# A minibinder on the surface of a DUF538 protein

The surface we are looking at belongs to a DUF538 domain-containing protein. It is a patch of strands and loops, where hydrophobic side chains lie among charged and polar ones, and it was covered by a helical minibinder of 94 residues.

The target sequence: MSQQLIESHRENAEVYTDPVVCKQKTLQLLKEINMPNGLLPLEDIFEVGRNVETGFVWLKQKKAKEHKFKKIGKLVWYDTEVTAFVEDRRMKKVTGVKSKEILIWVALTDISITDPEGKKITFGTPTGISRSFPVSAFEEEEEKEEEKK

The starting binder: NEKKEAFKKFMEKLKEFLKKLEQVDEDDEEEIERAFEELEKLLQSDDFKDFKDFLEEAQDNEDYEDDEEFKQGQAYMLQLSDFYEKIMKKKEKQ

This is the structural model for those sequences.
């Protein structure tokens, strides 16, 4: 599913394959849509694409990664391909992201910040059940190397 | 097949159990302990293991992307997880 969707949106998309540029573009995307910079802690990203017309974005990393957001004690899994349709303060139809609930891994399909002060980020599942956390739990201190670019 | 039969079987059990959980007085320690014992019994069953495995596999399978039974099963599992976490937090404070 994700690879076929990626190919259908590749025409007229901005596509990057240099690992350093891929990381920079991922952080730039998050900043442009007003999402916390630590929301997509993927490593070894070898392809990033963005179709501005459709809002579709994709990120490819070499191997799936589990990341623990220590401030909220939640474990989140990111697949080798992560895709979404993005708009300001929202990622829709997210694929390749799962959260560890107590008993089960659950897909996260919608990510949004809807409160006026922008302090709460909400993660939705296919069922409509959602979880909300402080945005600050997903913020990272910027690397000095990115500042020197 | 056996995975689909196991899924449907546990779905019915989980639906019934969640209805019972809604009636539990969360401030009544005896009711809470009894509910916890029943929950642990359910979690140890082969039906639970099959149900959990199916849900985790199905979310990676395009055939289930719009499957309402799958979505309902996932919702029940999330509700059960919330109850389990709530109980564990109360037991830790005692």

Every structure and binding effect I describe was computed, and none was measured. A script chose the swaps, and each variant was compared with the best binder up to that point, which I call the working design.

At the start, binder helices 2, 3 and 4 gathered around target Ile102, Leu103 and Ile104. Binder Glu56 and Gln59 hydrogen-bonded to the target's backbone, while binder Asp60 and Asp82 formed salt bridges with target Lys98 and Arg131, respectively.

## Binder helices 3 and 4 and the loop between them

We begin with E65Q, at a binder loop glutamate that had no lasting contact with the target. With this swap, the complex was predicted to form more readily, and Gln65 was kept. It only grazed target Pro126. Removing a charge from an acidic stretch of the binder may have helped, but so faint a contact explains little.

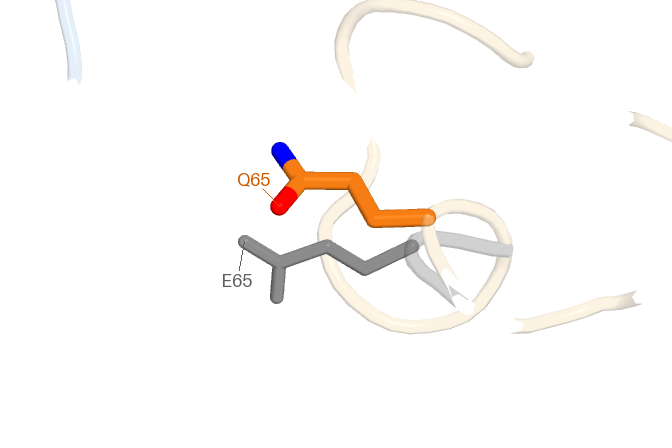
E65Q, with the old binder laid onto the new pose, has its old side chain gray and its new one orange; target residues, blue in close-ups, are too distant to appear. The close-ups each come from a single predicted structure, whose polar contacts are dashed; the discussion ignores those that don't recur across predictions.

The next variant paired K52F with Q74I. Binder Lys52 had brushed target Leu103 and Ile104, and binder Gln74 had rested against target Thr127 and hydrogen-bonded to it. In predicted binding, this variant fell far short of the working design and was dropped. It could not be placed reliably on the target. Isoleucine cannot make glutamine's side-chain hydrogen bond, a plausible cause, though either swap could have been responsible.

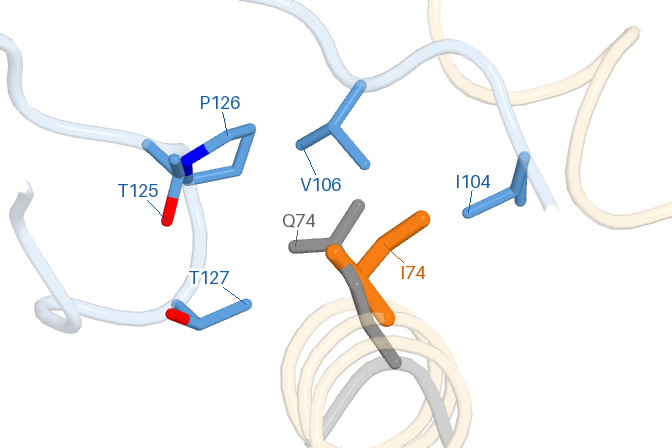
Q74I is shown with target Ile104, Val106, Thr125, Pro126 and Thr127.

K89F replaced a lysine on binder helix 4 that made no regular target contact. Carrying it, the protein was expected to be a weaker binder than the working design, so the lysine stayed. Phenylalanine found no steady partner either, and the contacts leave this result unexplained.

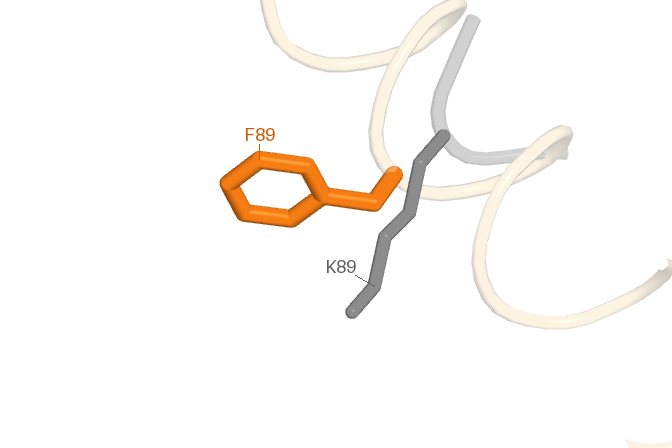
K89F is shown with no target residue near enough to draw.

## Around target Trp105 and Arg131

The binder was then altered by E56G. Its Glu56 had lain against target Ile104 and hydrogen-bonded to the backbone of target Trp105. The modelled grip was greatly loosened, and the swap was discarded. No dependable bound arrangement emerged. Glycine has no side chain to make either contact and tends to destabilize helices, so both effects may have contributed.

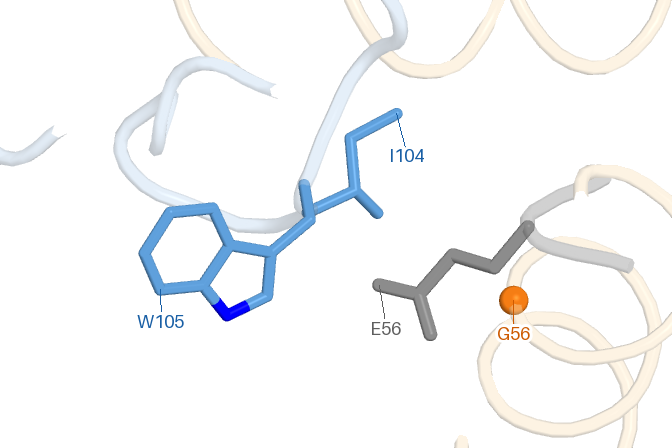
E56G is shown beside target Ile104 and Trp105.

L80M and D82L came together on helix 4, where binder Leu80 had touched target Leu103 and binder Asp82 had paired with target Arg131. The calculations indicated that these swaps disfavored complex formation, and neither was kept. The binder's placement became uncertain. Leucine cannot offer arginine a countercharge, which may have mattered, but its effect cannot be separated from that of the more flexible methionine.

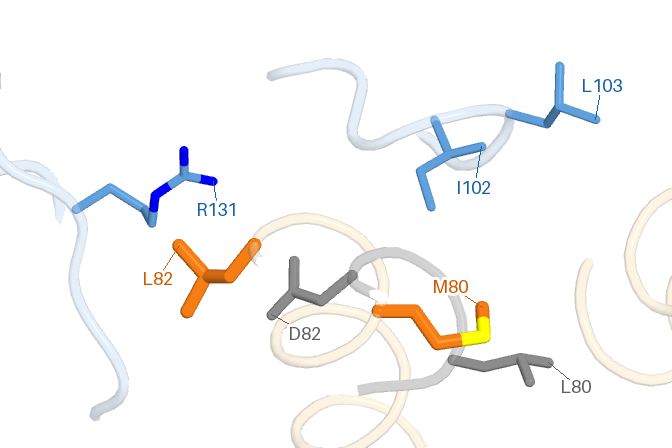
D82L and L80M appear with target Ile102, Leu103 and Arg131.

E56Y and D60L changed two acids on binder helix 3: Glu56, which met target Ile104 and Trp105, and Asp60, the partner of target Lys98. With both swaps, the complex was predicted to form far less readily, so the working design stood. There was no trustworthy pose to inspect. As with E56G, the glutamate that bonded to the target's backbone was gone, a likely shared cause, although D60L may have added to the loss.

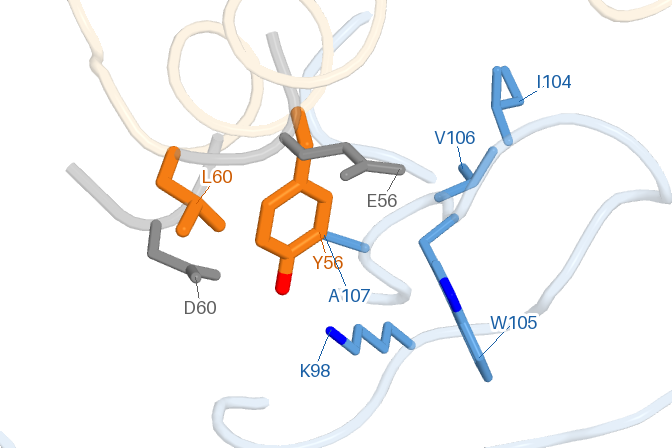
E56Y and D60L appear with target Lys98 and Ile104 through Ala107.

## The target stretch from Glu101 to Ala107

On binder helix 2, L43V shortened a leucine that sat against target Leu103. This variant outperformed the working design in computed binding and took its place. Val43 still reached Leu103, while binder Phe48 now packed against that same residue and binder Lys52 settled onto target Ile104. The smaller side chain perhaps let its neighbors move closer.

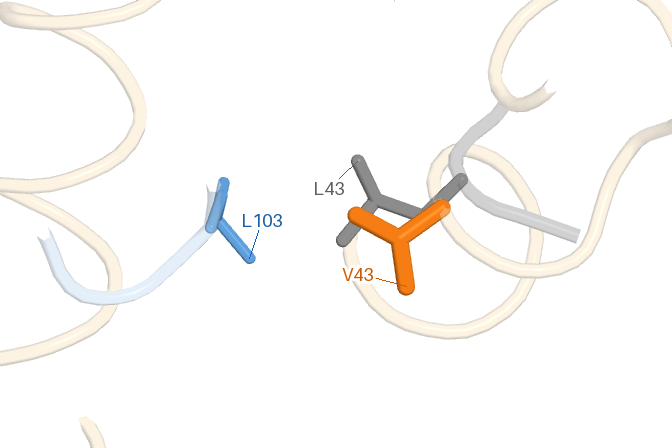
L43V is shown next to target Leu103.

Then came D60Y with M77L. Binder Asp60 had formed the salt bridge to target Lys98, and binder Met77 had covered target Leu103 and Ile104. Carrying the pair, the protein was predicted to be a far stronger binder, and both swaps went forward.

Tyr60 gave up the salt bridge and leaned on target Ala107, while Leu77 met target Glu101, Ile102 and Ile104. Binder Phe48 extended its reach to target Ile102 and Ile104, and binder Phe51 joined it on Ile104. In exchange, binder Leu55 left target Ile104, and target Leu103 lost both its packing with binder Leu80 and its backbone hydrogen bond with binder Ser81. I read this as a better hydrophobic fit overall, though neither swap can claim the credit alone.

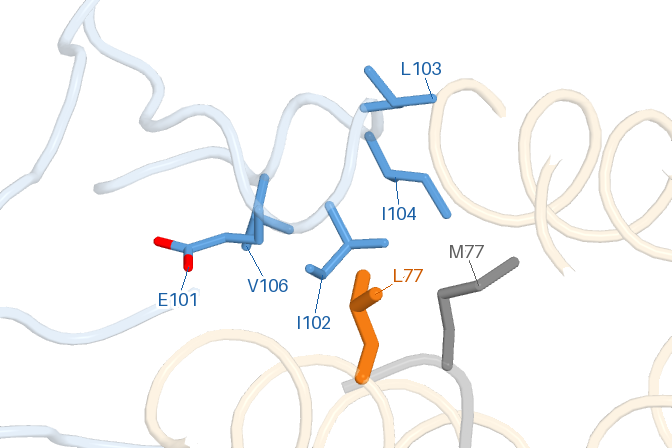
M77L is shown among target Glu101, Ile102, Leu103, Ile104 and Val106.

The binder was next altered by L80V, at a leucine that by now rested on target Ile102. Its computed grip stayed about as it was, and Leu80 was retained. Valine held the same contact, and binder Leu39 also reached Ile102, suggesting that this corner could adjust to a smaller hydrophobic side chain.

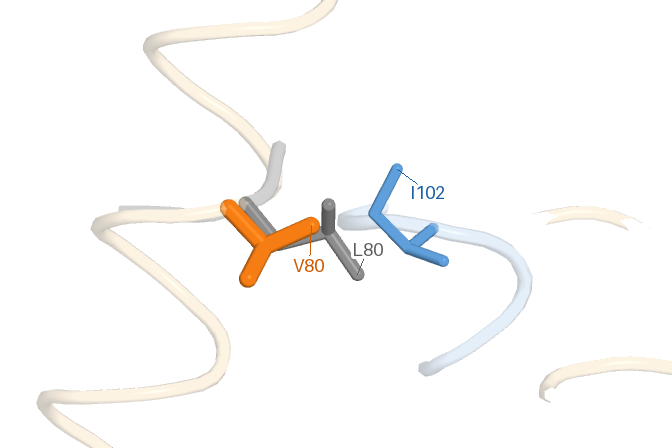
L80V is shown beside target Ile102.

## Binder helix 4 and the periphery

Q74D changed a binder glutamine that hydrogen-bonded to target Thr125 and Thr127 and lay against Thr125 and Ile129. The calculations indicated that it strongly disfavored complex formation, and it was rejected. No convincing docked position was found. Aspartate is shorter and charged, and its side chain cannot donate a hydrogen bond. Together with the earlier variant containing Q74I, this suggests a need for glutamine's reach and neutral amide.

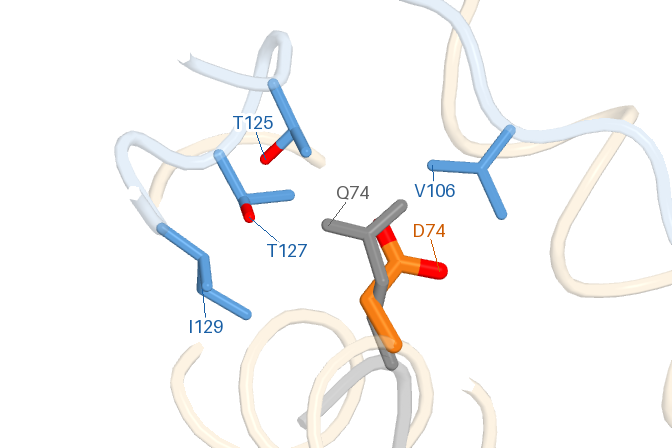
Q74D, with the variant laid onto the earlier design's pose, appears with target Val106, Thr125, Thr127 and Ile129.

D25S fell in a binder loop, at an aspartate with no persistent target contact. With this swap, the complex was expected to form about as readily as before, and it was not adopted. Serine did not engage the target either, which probably explains the indifference.

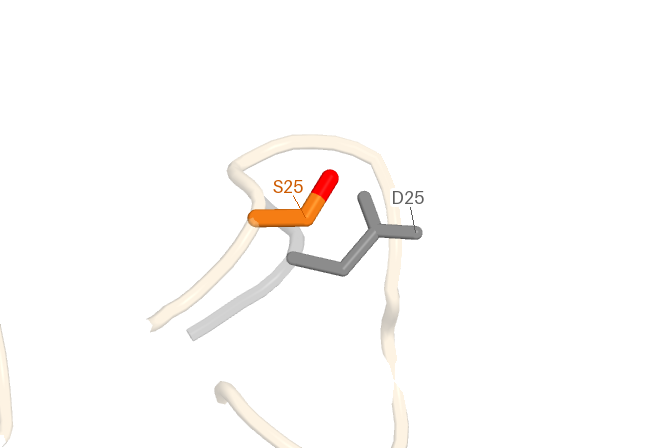
D25S is shown with no target residue in drawing range.

Another variant combined D50F and Y84K. Binder Asp50 had no stable partner on the target, whereas binder Tyr84 touched target Ile102. The variant roughly matched the working design in predicted binding and was set aside. Phe50 stayed unengaged, and Lys84 still lay against Ile102. Lysine's hydrocarbon stem may have stood in for the aromatic ring.

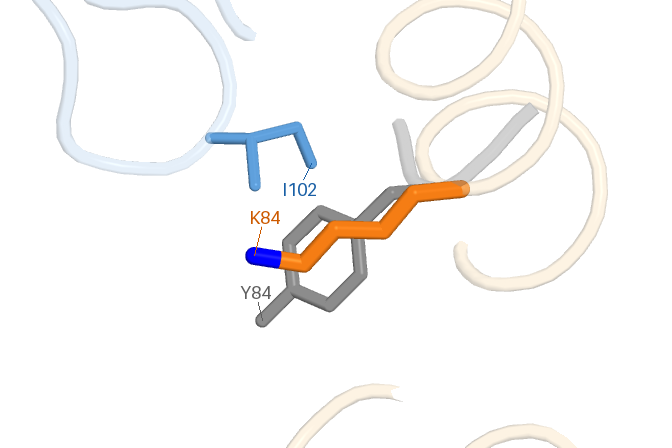
Y84K is shown with target Ile102.

S81N enlarged a binder serine that hydrogen-bonded to target Lys74 and Glu101 while tucked against the latter. Carrying asparagine, the protein was modelled as a much weaker binder, so serine remained. The calculations could not settle on a bound structure. A small hydroxyl seems to have suited the space by those charged residues, where a bulkier amide may not have fitted.

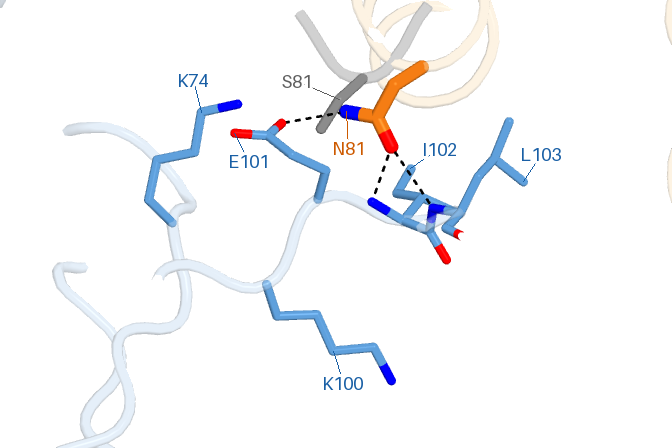
S81N appears with target Lys74 and Lys100 through Leu103.

The binder was also altered by K89I, at a lysine that now skimmed target Lys71 and Ile72. Its predicted grip was essentially unchanged, and the swap was left out. Ile89 packed against target Ile72 and Gly73, binder Leu39 met target Ile102, and binder Glu85 met target Lys74. The added contacts brought no evident benefit, so neither hydrophobic residue tried here improved on lysine.

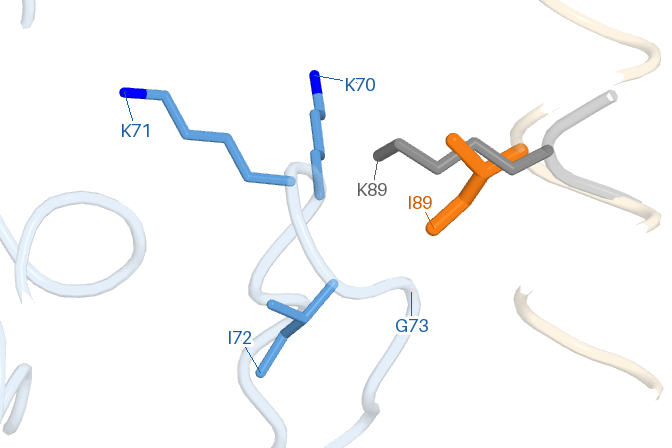
K89I appears with target Lys70, Lys71, Ile72 and Gly73.

L80D put an aspartate in place of binder Leu80, the neighbor of target Ile102. The calculations indicated that this heavily disfavored complex formation, and leucine stayed. The variant had no well-defined position on the target. Since valine had been tolerated, the likely problem was the cost of stripping water from a charge beside a hydrophobic side chain.

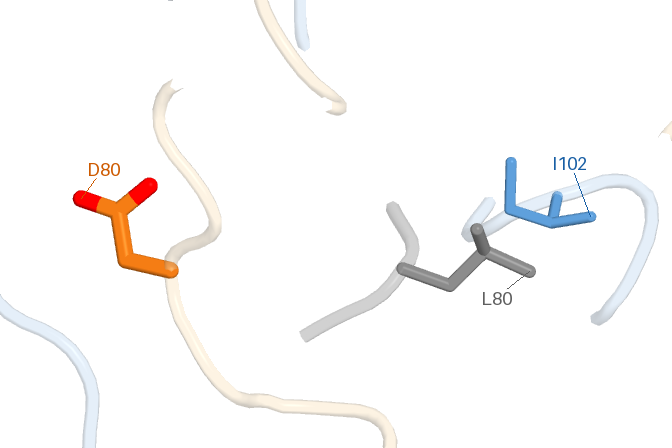
L80D, with the variant laid onto the earlier design's pose, is shown beside target Ile102.

## The interface as a whole

The best design overall carried E65Q, L43V, D60Y and M77L, and was predicted to bind far better than the start, with a confidently modelled interface.

Its sequence: NEKKEAFKKFMEKLKEFLKKLEQVDEDDEEEIERAFEELEKLVQSDDFKDFKDFLEEAQYNEDYQDDEEFKQGQAYLLQLSDFYEKIMKKKEKQ

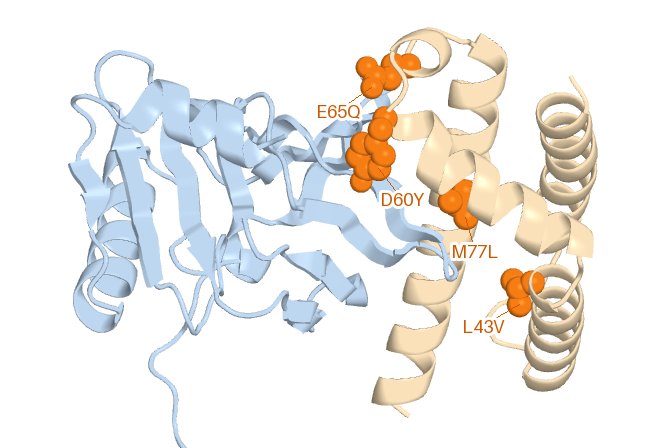
The final complex has the target in pale blue and the binder in pale orange, with side chains that differ from the start as orange spheres.

So what does this target want from a binder? The predictions favored a hydrophobic cradle for target Ile102, Leu103 and Ile104, built from binder Val43, Phe48, Phe51 and Leu77, with leucine or valine at position 80. Binder Tyr60, lying on target Ala107, was favored in company with Leu77.

Around that core, they favored specific polar side chains on the binder: Glu56 for the backbone of target Trp105, Gln74 for target Thr125 and Thr127, and the small Ser81 for target Lys74 and Glu101. Neutral glutamine was preferred to glutamate at binder position 65. Binder Gln59 and Asp82 kept their polar partners, though neither was tested alone.

The predictions argued against aspartate at binder positions 74 and 80, glycine at 56, asparagine at 81 and phenylalanine at 89. They favored refining the central packing while preserving those polar anchors, and offered no reward for extra hydrophobic bulk at the periphery.